An arginine on a short helix stood out at this site on the KTSC domain-containing protein, offering a binder both a long charged side chain and a backbone open to hydrogen bonding. The starting binder was a nanobody (VHH), and residues are numbered sequentially along each chain, without an antibody scheme. All structures and outcomes here were predicted by a structural model, and none was verified by experiment.

Target sequence: MALDPIDSDALDGASYDPRTRTLTVSFESGGVYEYYEVDPELVELLERSQPHPWSVVGEDVRAHRFRRIG

Starting nanobody: QVQLQESGGGLVQPGGSLRLSCAASGFTFSSSAMSWVRQAPGEGREWVSSILKYRDGTWYADSVKGRFTIARDNVKNTLYLLMDSLKSDDTAVYYCAKPYPGTGSDPEYYWGQGTQVTVSS

The predicted pose of the binder on its target:
């Protein structure tokens, strides 16, 4: 299942799969990253932090294992 | 200026324990995510554990779950990695890392100098 928080200066979009606990982030500047083992509560904070979620959660998201996919 | 200094590494027998420390300065430590990353000889860097600013949430690589504990002391501005049940595969240089604040897509981190952990049979 995907979740698409939007309306961010840094992010083009995001989706979360709670089964795999993988957060996928697309950046406005380009680049698509998968972040692994992301707690659902952090994703809830991202959603509550609109319209500037990356300033709130970005450091914490980047503290996860990741892979660039696009 | 962000400064990170690791210590506490050493030589230990399999099954042994160590506590690594990372003294941090140059930023608001209590409001920052922090990570431990290790690099074994001839290998790439492997993320070990992180502690988040949000609720001090923690995550661990599968290879260390149940054996390692990340913690921090916001009074002393110090990050810890408590390592139990050490194995030869845990031999590596251990780095303290802080993610950059920023809006760019490329992930960048501040790194410490590293501390060597050697688990000898």

That arginine, R62, shared its helix with target E59, D60 and A63. The nanobody's CDR1 met E59 and D60, while CDR2 covered D60, A63 and H64 and reached the helix bearing E41. CDR3 ran past R62 to the target's aromatic strand residues F27, Y33 and F66. Each mutant was made from, and compared with, the best design so far, called the incumbent. Replacements always refer to the binder.

The first mutant, L52N in CDR2, was predicted to be harmful. Leucine had rested against target D60 and H64, and with asparagine the nanobody could no longer be placed reliably. The side chains are similar in size, so the likely cost was putting a polar amide where a nonpolar surface had fitted.

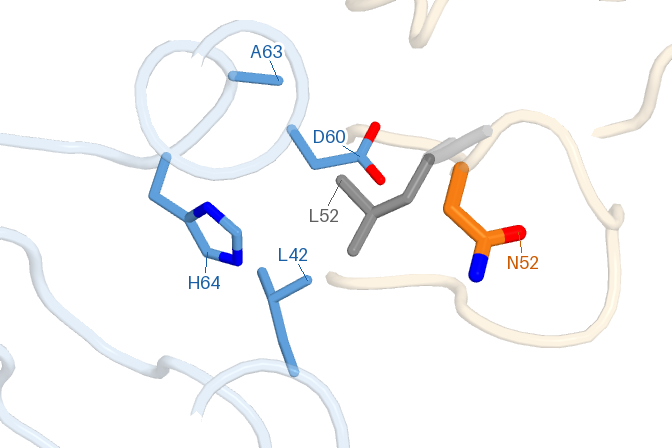
L52N laid onto the earlier design's pose, with the old side chain in gray, the new one in orange and target L42, D60, A63 and H64 in blue. Here and below, any dashes link polar atoms that lie close in one sampled model; a bond that most other predictions lack is treated as absent in the text.

With T103D in CDR3, the modelled interface improved, and this mutant became the incumbent. Threonine had lain against target A10, whereas aspartate found no consistent partner. The contacts therefore did not explain the gain.

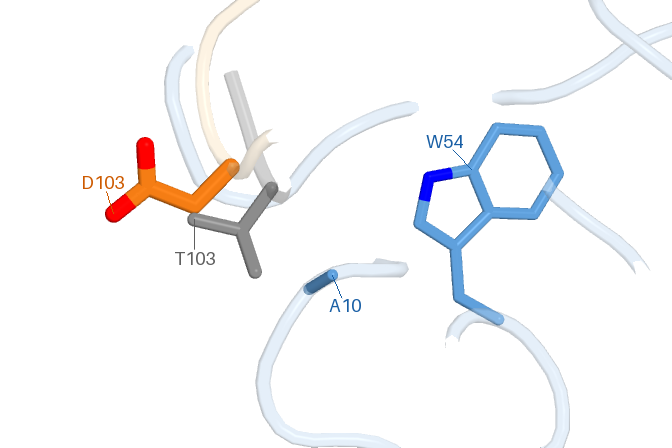
T103D, shown with target A10 and W54.

D106P, further along CDR3, was predicted to weaken binding and was set aside. Aspartate had formed a hydrogen bond with target Y33 and a salt bridge with R68, but proline only grazed Y33. Binder G104 and S105 also lost their backbone hydrogen bonds to target R62 and Y33, respectively. Binder D103 gained hydrogen bonds to target S29 and W54, apparently too little to make up for removing a well-engaged carboxylate and disturbing its neighbors.

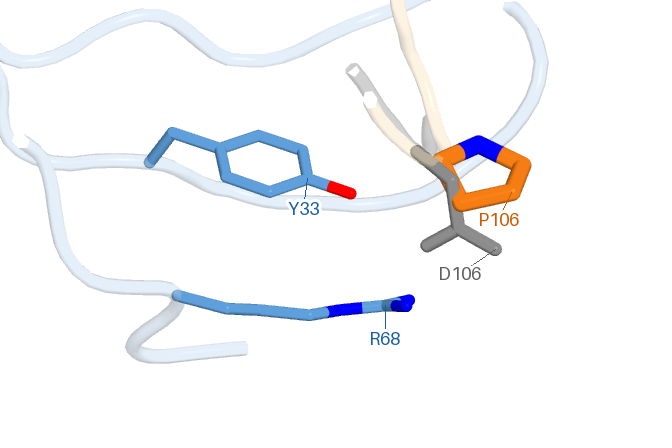
D106P beside target Y33 and R68.

The paired replacements S35M/P99Y made the modelled interface deteriorate sharply. In CDR1, S35 had only brushed target A63, while P99 in CDR3 had fitted against E59, R62 and A63. The mutant had no dependable docked arrangement. Both new side chains are much larger and may have crowded the helix, although the damage could not be assigned to either alone.

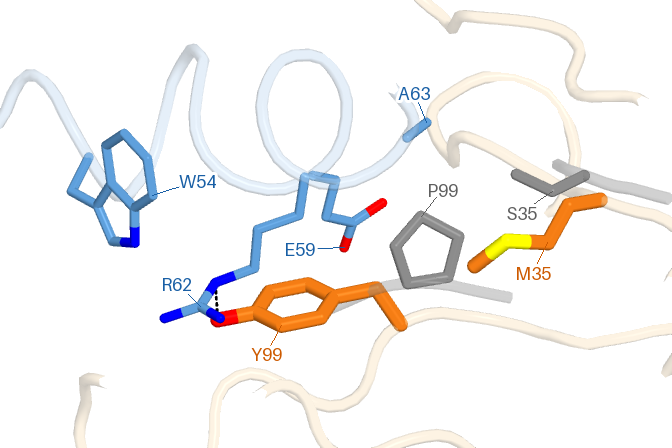
S35M/P99Y with target W54, E59, R62 and A63.

K98L/P107E, both in CDR3, was predicted to be very harmful. K98 had formed a salt bridge with target E59, and P107 had nestled against the rings of Y33 and F66. Afterward, the nanobody's position was uncertain. Leucine cannot pair with a charge, and glutamate is a poor substitute for proline against aromatic rings, so either replacement could have been responsible.

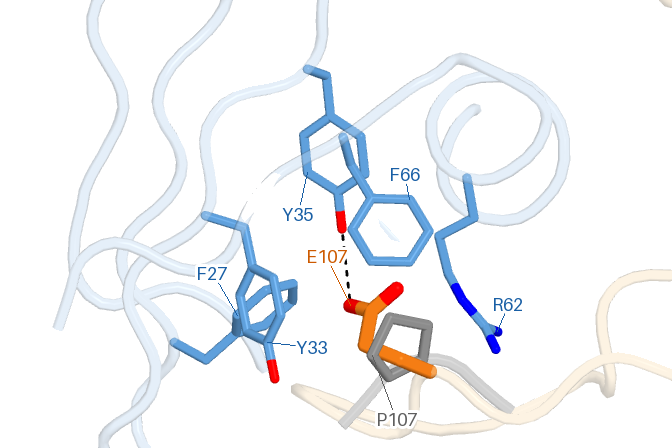
The P107E replacement among target F27, Y33, Y35, R62 and F66.

S31D/Y100A, spanning CDR1 and CDR3, was predicted to be helpful, and both replacements were carried forward. Their own contacts hardly changed: position 31 still skimmed target E59, and position 100 kept its hydrogen bond to R62, which came from the backbone and needed no tyrosine ring.

The differences lay elsewhere. Binder W59 gained a hydrogen bond to target E37, and the backbone of binder E108 gained one to R62. Meanwhile, binder S32 and G104 lost their hydrogen bonds to E59 and R62, and binder Y54 lost contact with target L42. The interface may have settled into a better overall fit, but neither replacement was tested alone.

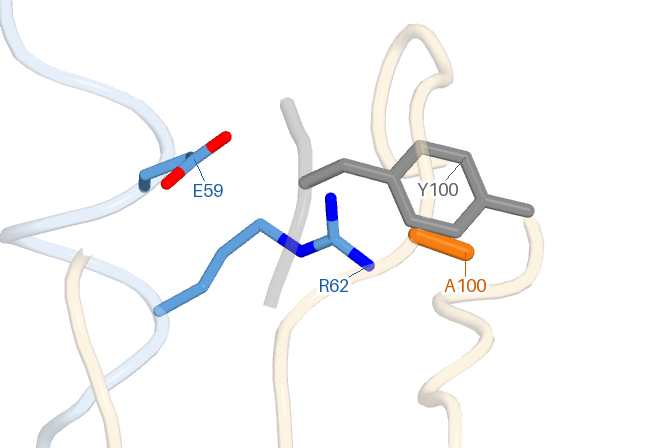
The Y100A replacement with target E59 and R62.

Predicted binding weakened greatly with P99G. Proline had sat against target E59 and R62, and the glycine mutant could not be docked with any certainty. Glycine removes the ring's contact surface and frees a backbone that proline restrains, so both packing and the shape of CDR3 may have suffered.

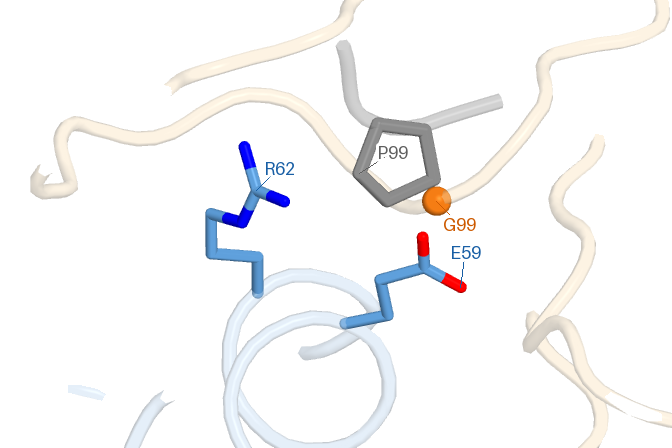
P99G next to target E59 and R62.

D103S was predicted to be harmless but brought no clear gain, so the incumbent kept its aspartate. In that incumbent, D103 formed a hydrogen bond with target S29, whereas serine leaned against A10. The even trade suggested that a small polar residue could serve here without a negative charge.

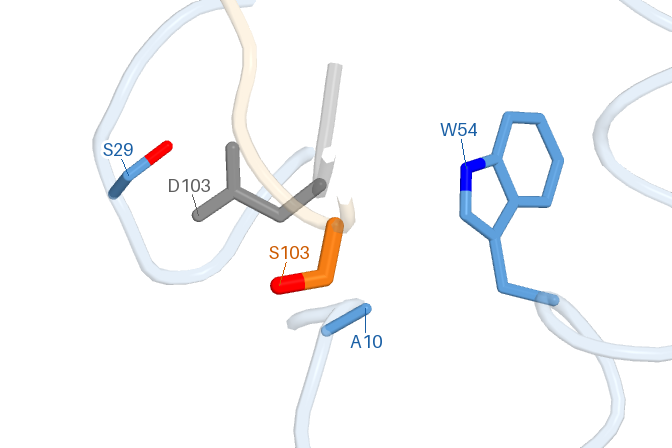
D103S with target A10, S29 and W54.

The modelled interface deteriorated severely with A100R. The backbone hydrogen bond to target R62 survived, so the contacts gave no direct explanation. One plausible cause was repulsion between the new arginine and R62. Size alone was a less convincing reason, since earlier incumbents had accommodated tyrosine here.

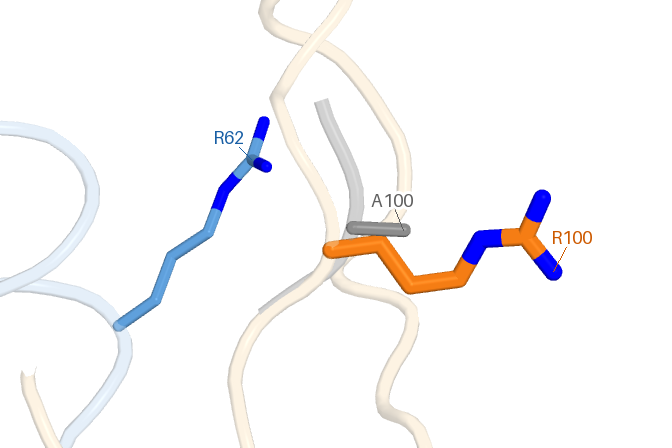
A100R alongside target R62.

S50T in CDR2 was predicted to weaken binding substantially. Serine had sat against target A63 and formed a hydrogen bond with its backbone, while the threonine mutant had no trustworthy placement. Threonine keeps the hydroxyl and adds only a methyl group, which suggested there was no spare room. A chemically conservative replacement can be costly where two proteins approach closely.

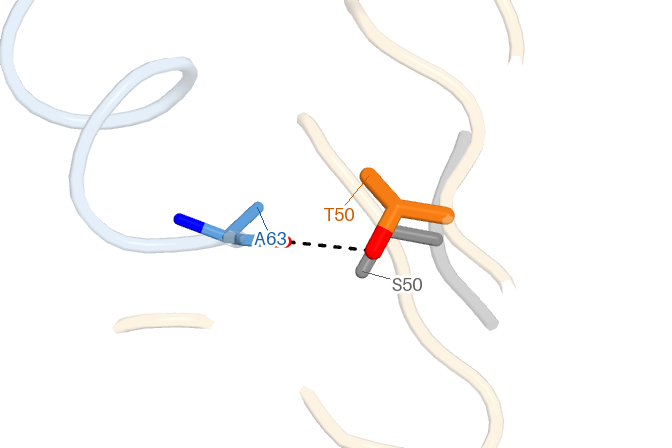
S50T and target A63.

A100P was predicted to be harmful, and alanine stayed. Proline made contact with target R62 but lost the backbone hydrogen bond to it. Binder Y54 regained target L42, yet CDR3 loosened: P99 came away from R62, P107 from Y33, and S105 lost its backbone hydrogen bond to Y33. Proline's restricted backbone probably bent the loop unfavorably at this point.

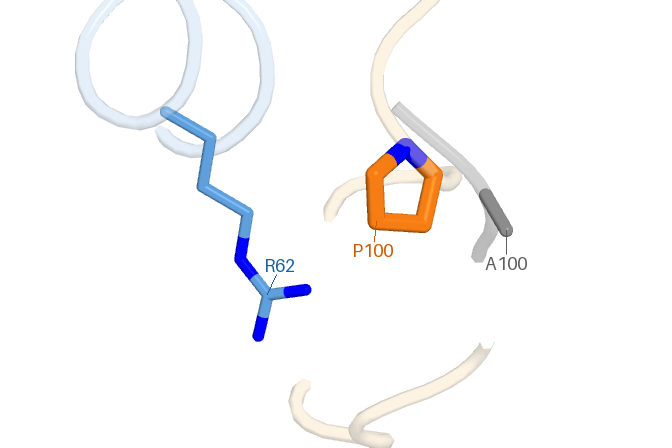
A100P, drawn with target R62.

With A33N/L52Y, the modelled interface deteriorated badly. A33 in CDR1 had touched target E59 and bonded to it through the backbone, while L52 had covered D60 and H64. No reliable complex emerged for the mutant. Both replacements added bulk near the same helix, though their effects could not be separated.

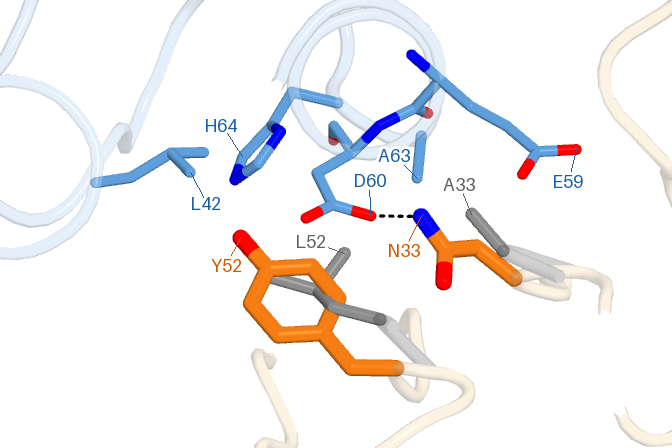
A33N/L52Y with target L42, E59, D60, A63 and H64.

A33V by itself was predicted to be very harmful. Where alanine had supplied close contact and a backbone hydrogen bond to target E59, valine left the docking unresolved. Valine branches right next to the backbone and may have held CDR1 too far from the helix.

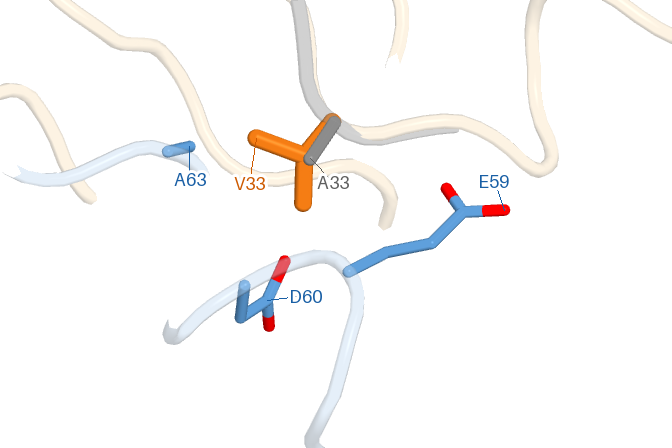
A33V laid onto the earlier design's pose, with target E59, D60 and A63.

For A33M, the prediction was much weaker binding. Alanine's fit against target E59 again gave way to an uncertain placement. Methionine is flexible and unbranched, so branching could not be the whole explanation. Every larger residue tried at position 33 appeared in a much poorer mutant, pointing to limited space.

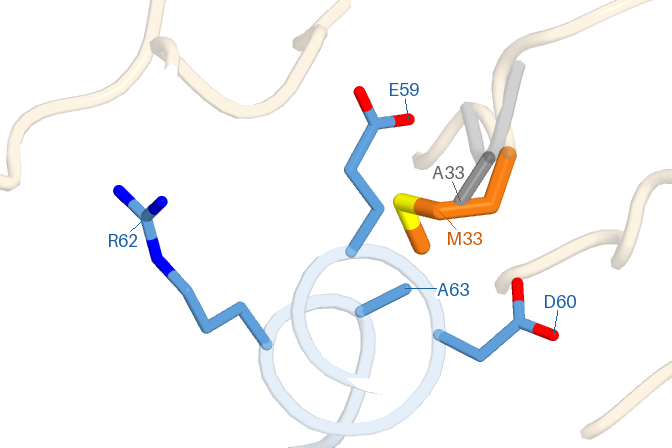
A33M laid onto the earlier design's pose, with target E59, D60, R62 and A63.

D106P, now made in the incumbent carrying S31D/Y100A, was predicted to strengthen binding and was kept. In this background, aspartate had no salt bridge to target R68 and only grazed Y33, as did the proline that replaced it. Binder G102 gained a backbone hydrogen bond to target R62, framework W47 met target A63, and binder Y54 regained L42. Binder S105 lost its backbone hydrogen bond to Y33, and Y109 no longer lay against R62.

The same replacement had earlier removed an aspartate with good polar partners. Here there was apparently little left to lose, and proline may have steadied a useful loop shape. An outcome in one background did not settle the outcome in another.

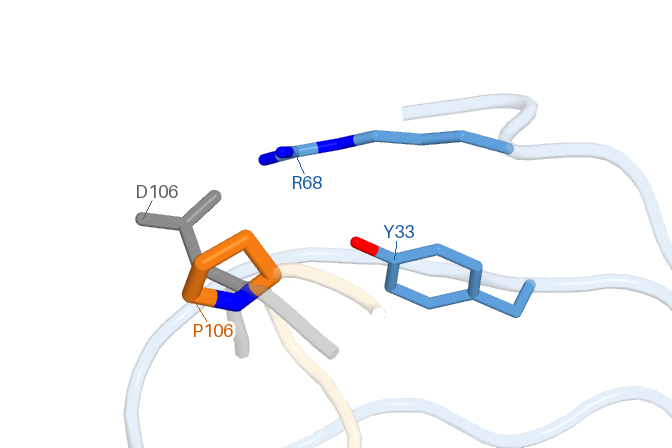
D106P with target Y33 and R68.

The modelled interface deteriorated with D103K. In the new incumbent, aspartate rested on target F27, formed a hydrogen bond with S29 and bonded through its backbone to W54. Lysine kept the W54 bond but lay against D9 and A10 instead, and binder G102 lost its bond to R62. The long, positive side chain seemed to suit the space by F27 and S29 less well.

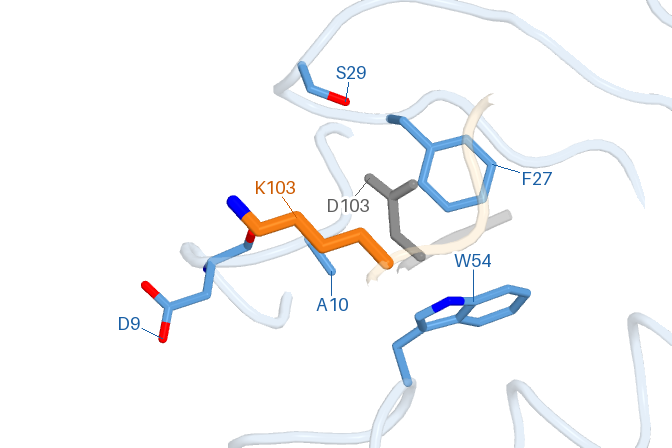
D103K among target D9, A10, F27, S29 and W54.

D103T/G104P was predicted to be harmful, leaving the incumbent in place. Threonine touched target S29 but lacked aspartate's hydrogen bonds and its contact with F27. Glycine had lightly brushed Y33, Y35 and R62, whereas proline pressed against F27 and R62. Next door, binder S105 lost its contact with F27 and both its packing and its hydrogen bond with Y33. Proline may have displaced that neighbor, but threonine had already fared worse than aspartate at 103, so either could have contributed.

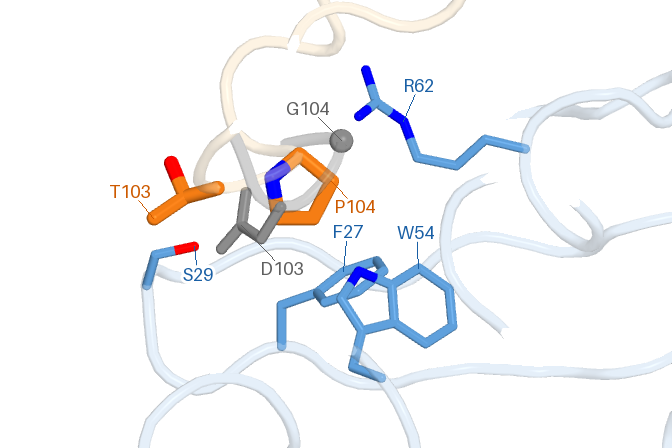
D103T/G104P with target F27, S29, W54 and R62.

The best design overall carried S31D/Y100A/T103D/D106P. It was predicted to be far better than the starting nanobody, although confidence in its modelled interface was only moderate.

Final nanobody: QVQLQESGGGLVQPGGSLRLSCAASGFTFSDSAMSWVRQAPGEGREWVSSILKYRDGTWYADSVKGRFTIARDNVKNTLYLLMDSLKSDDTAVYYCAKPAPGDGSPPEYYWGQGTQVTVSS

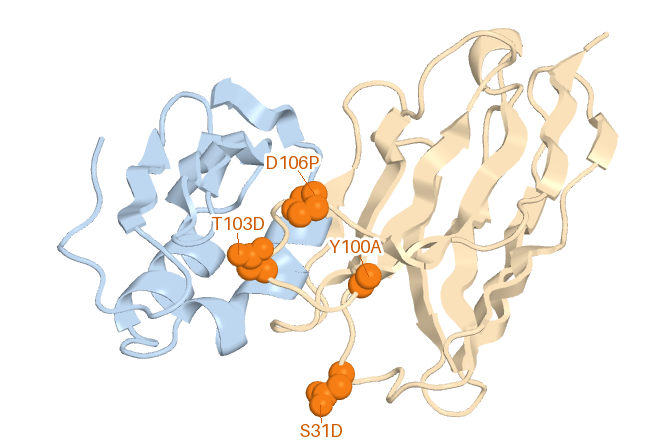
The whole final complex, with the target in pale blue, the binder in pale orange and the side chains that differ from the start as orange spheres.

The predictions favored a binder that fitted closely around the target helix from E59 to A63. That meant small side chains at binder positions 33 and 50, alanine and serine respectively, with a nonpolar leucine at 52 and a proline at 99. Target R62 was held by the CDR3 backbone at 100, 102 and 108, while binder S105 and P107 covered the aromatic strands. Binder Y54 and W59 added packing, and R55 and K65 formed salt bridges with target E41 and E37, though these positions were never varied.

Within CDR3, the predictions favored a short polar residue at 103, either aspartate or serine, and alanine at 100, which arrived together with D31. Proline at 106 was favored only once the aspartate there had lost its polar partners. They argued against extra bulk at 33 or 50, asparagine at 52, glycine at 99, arginine or proline at 100, and lysine at 103.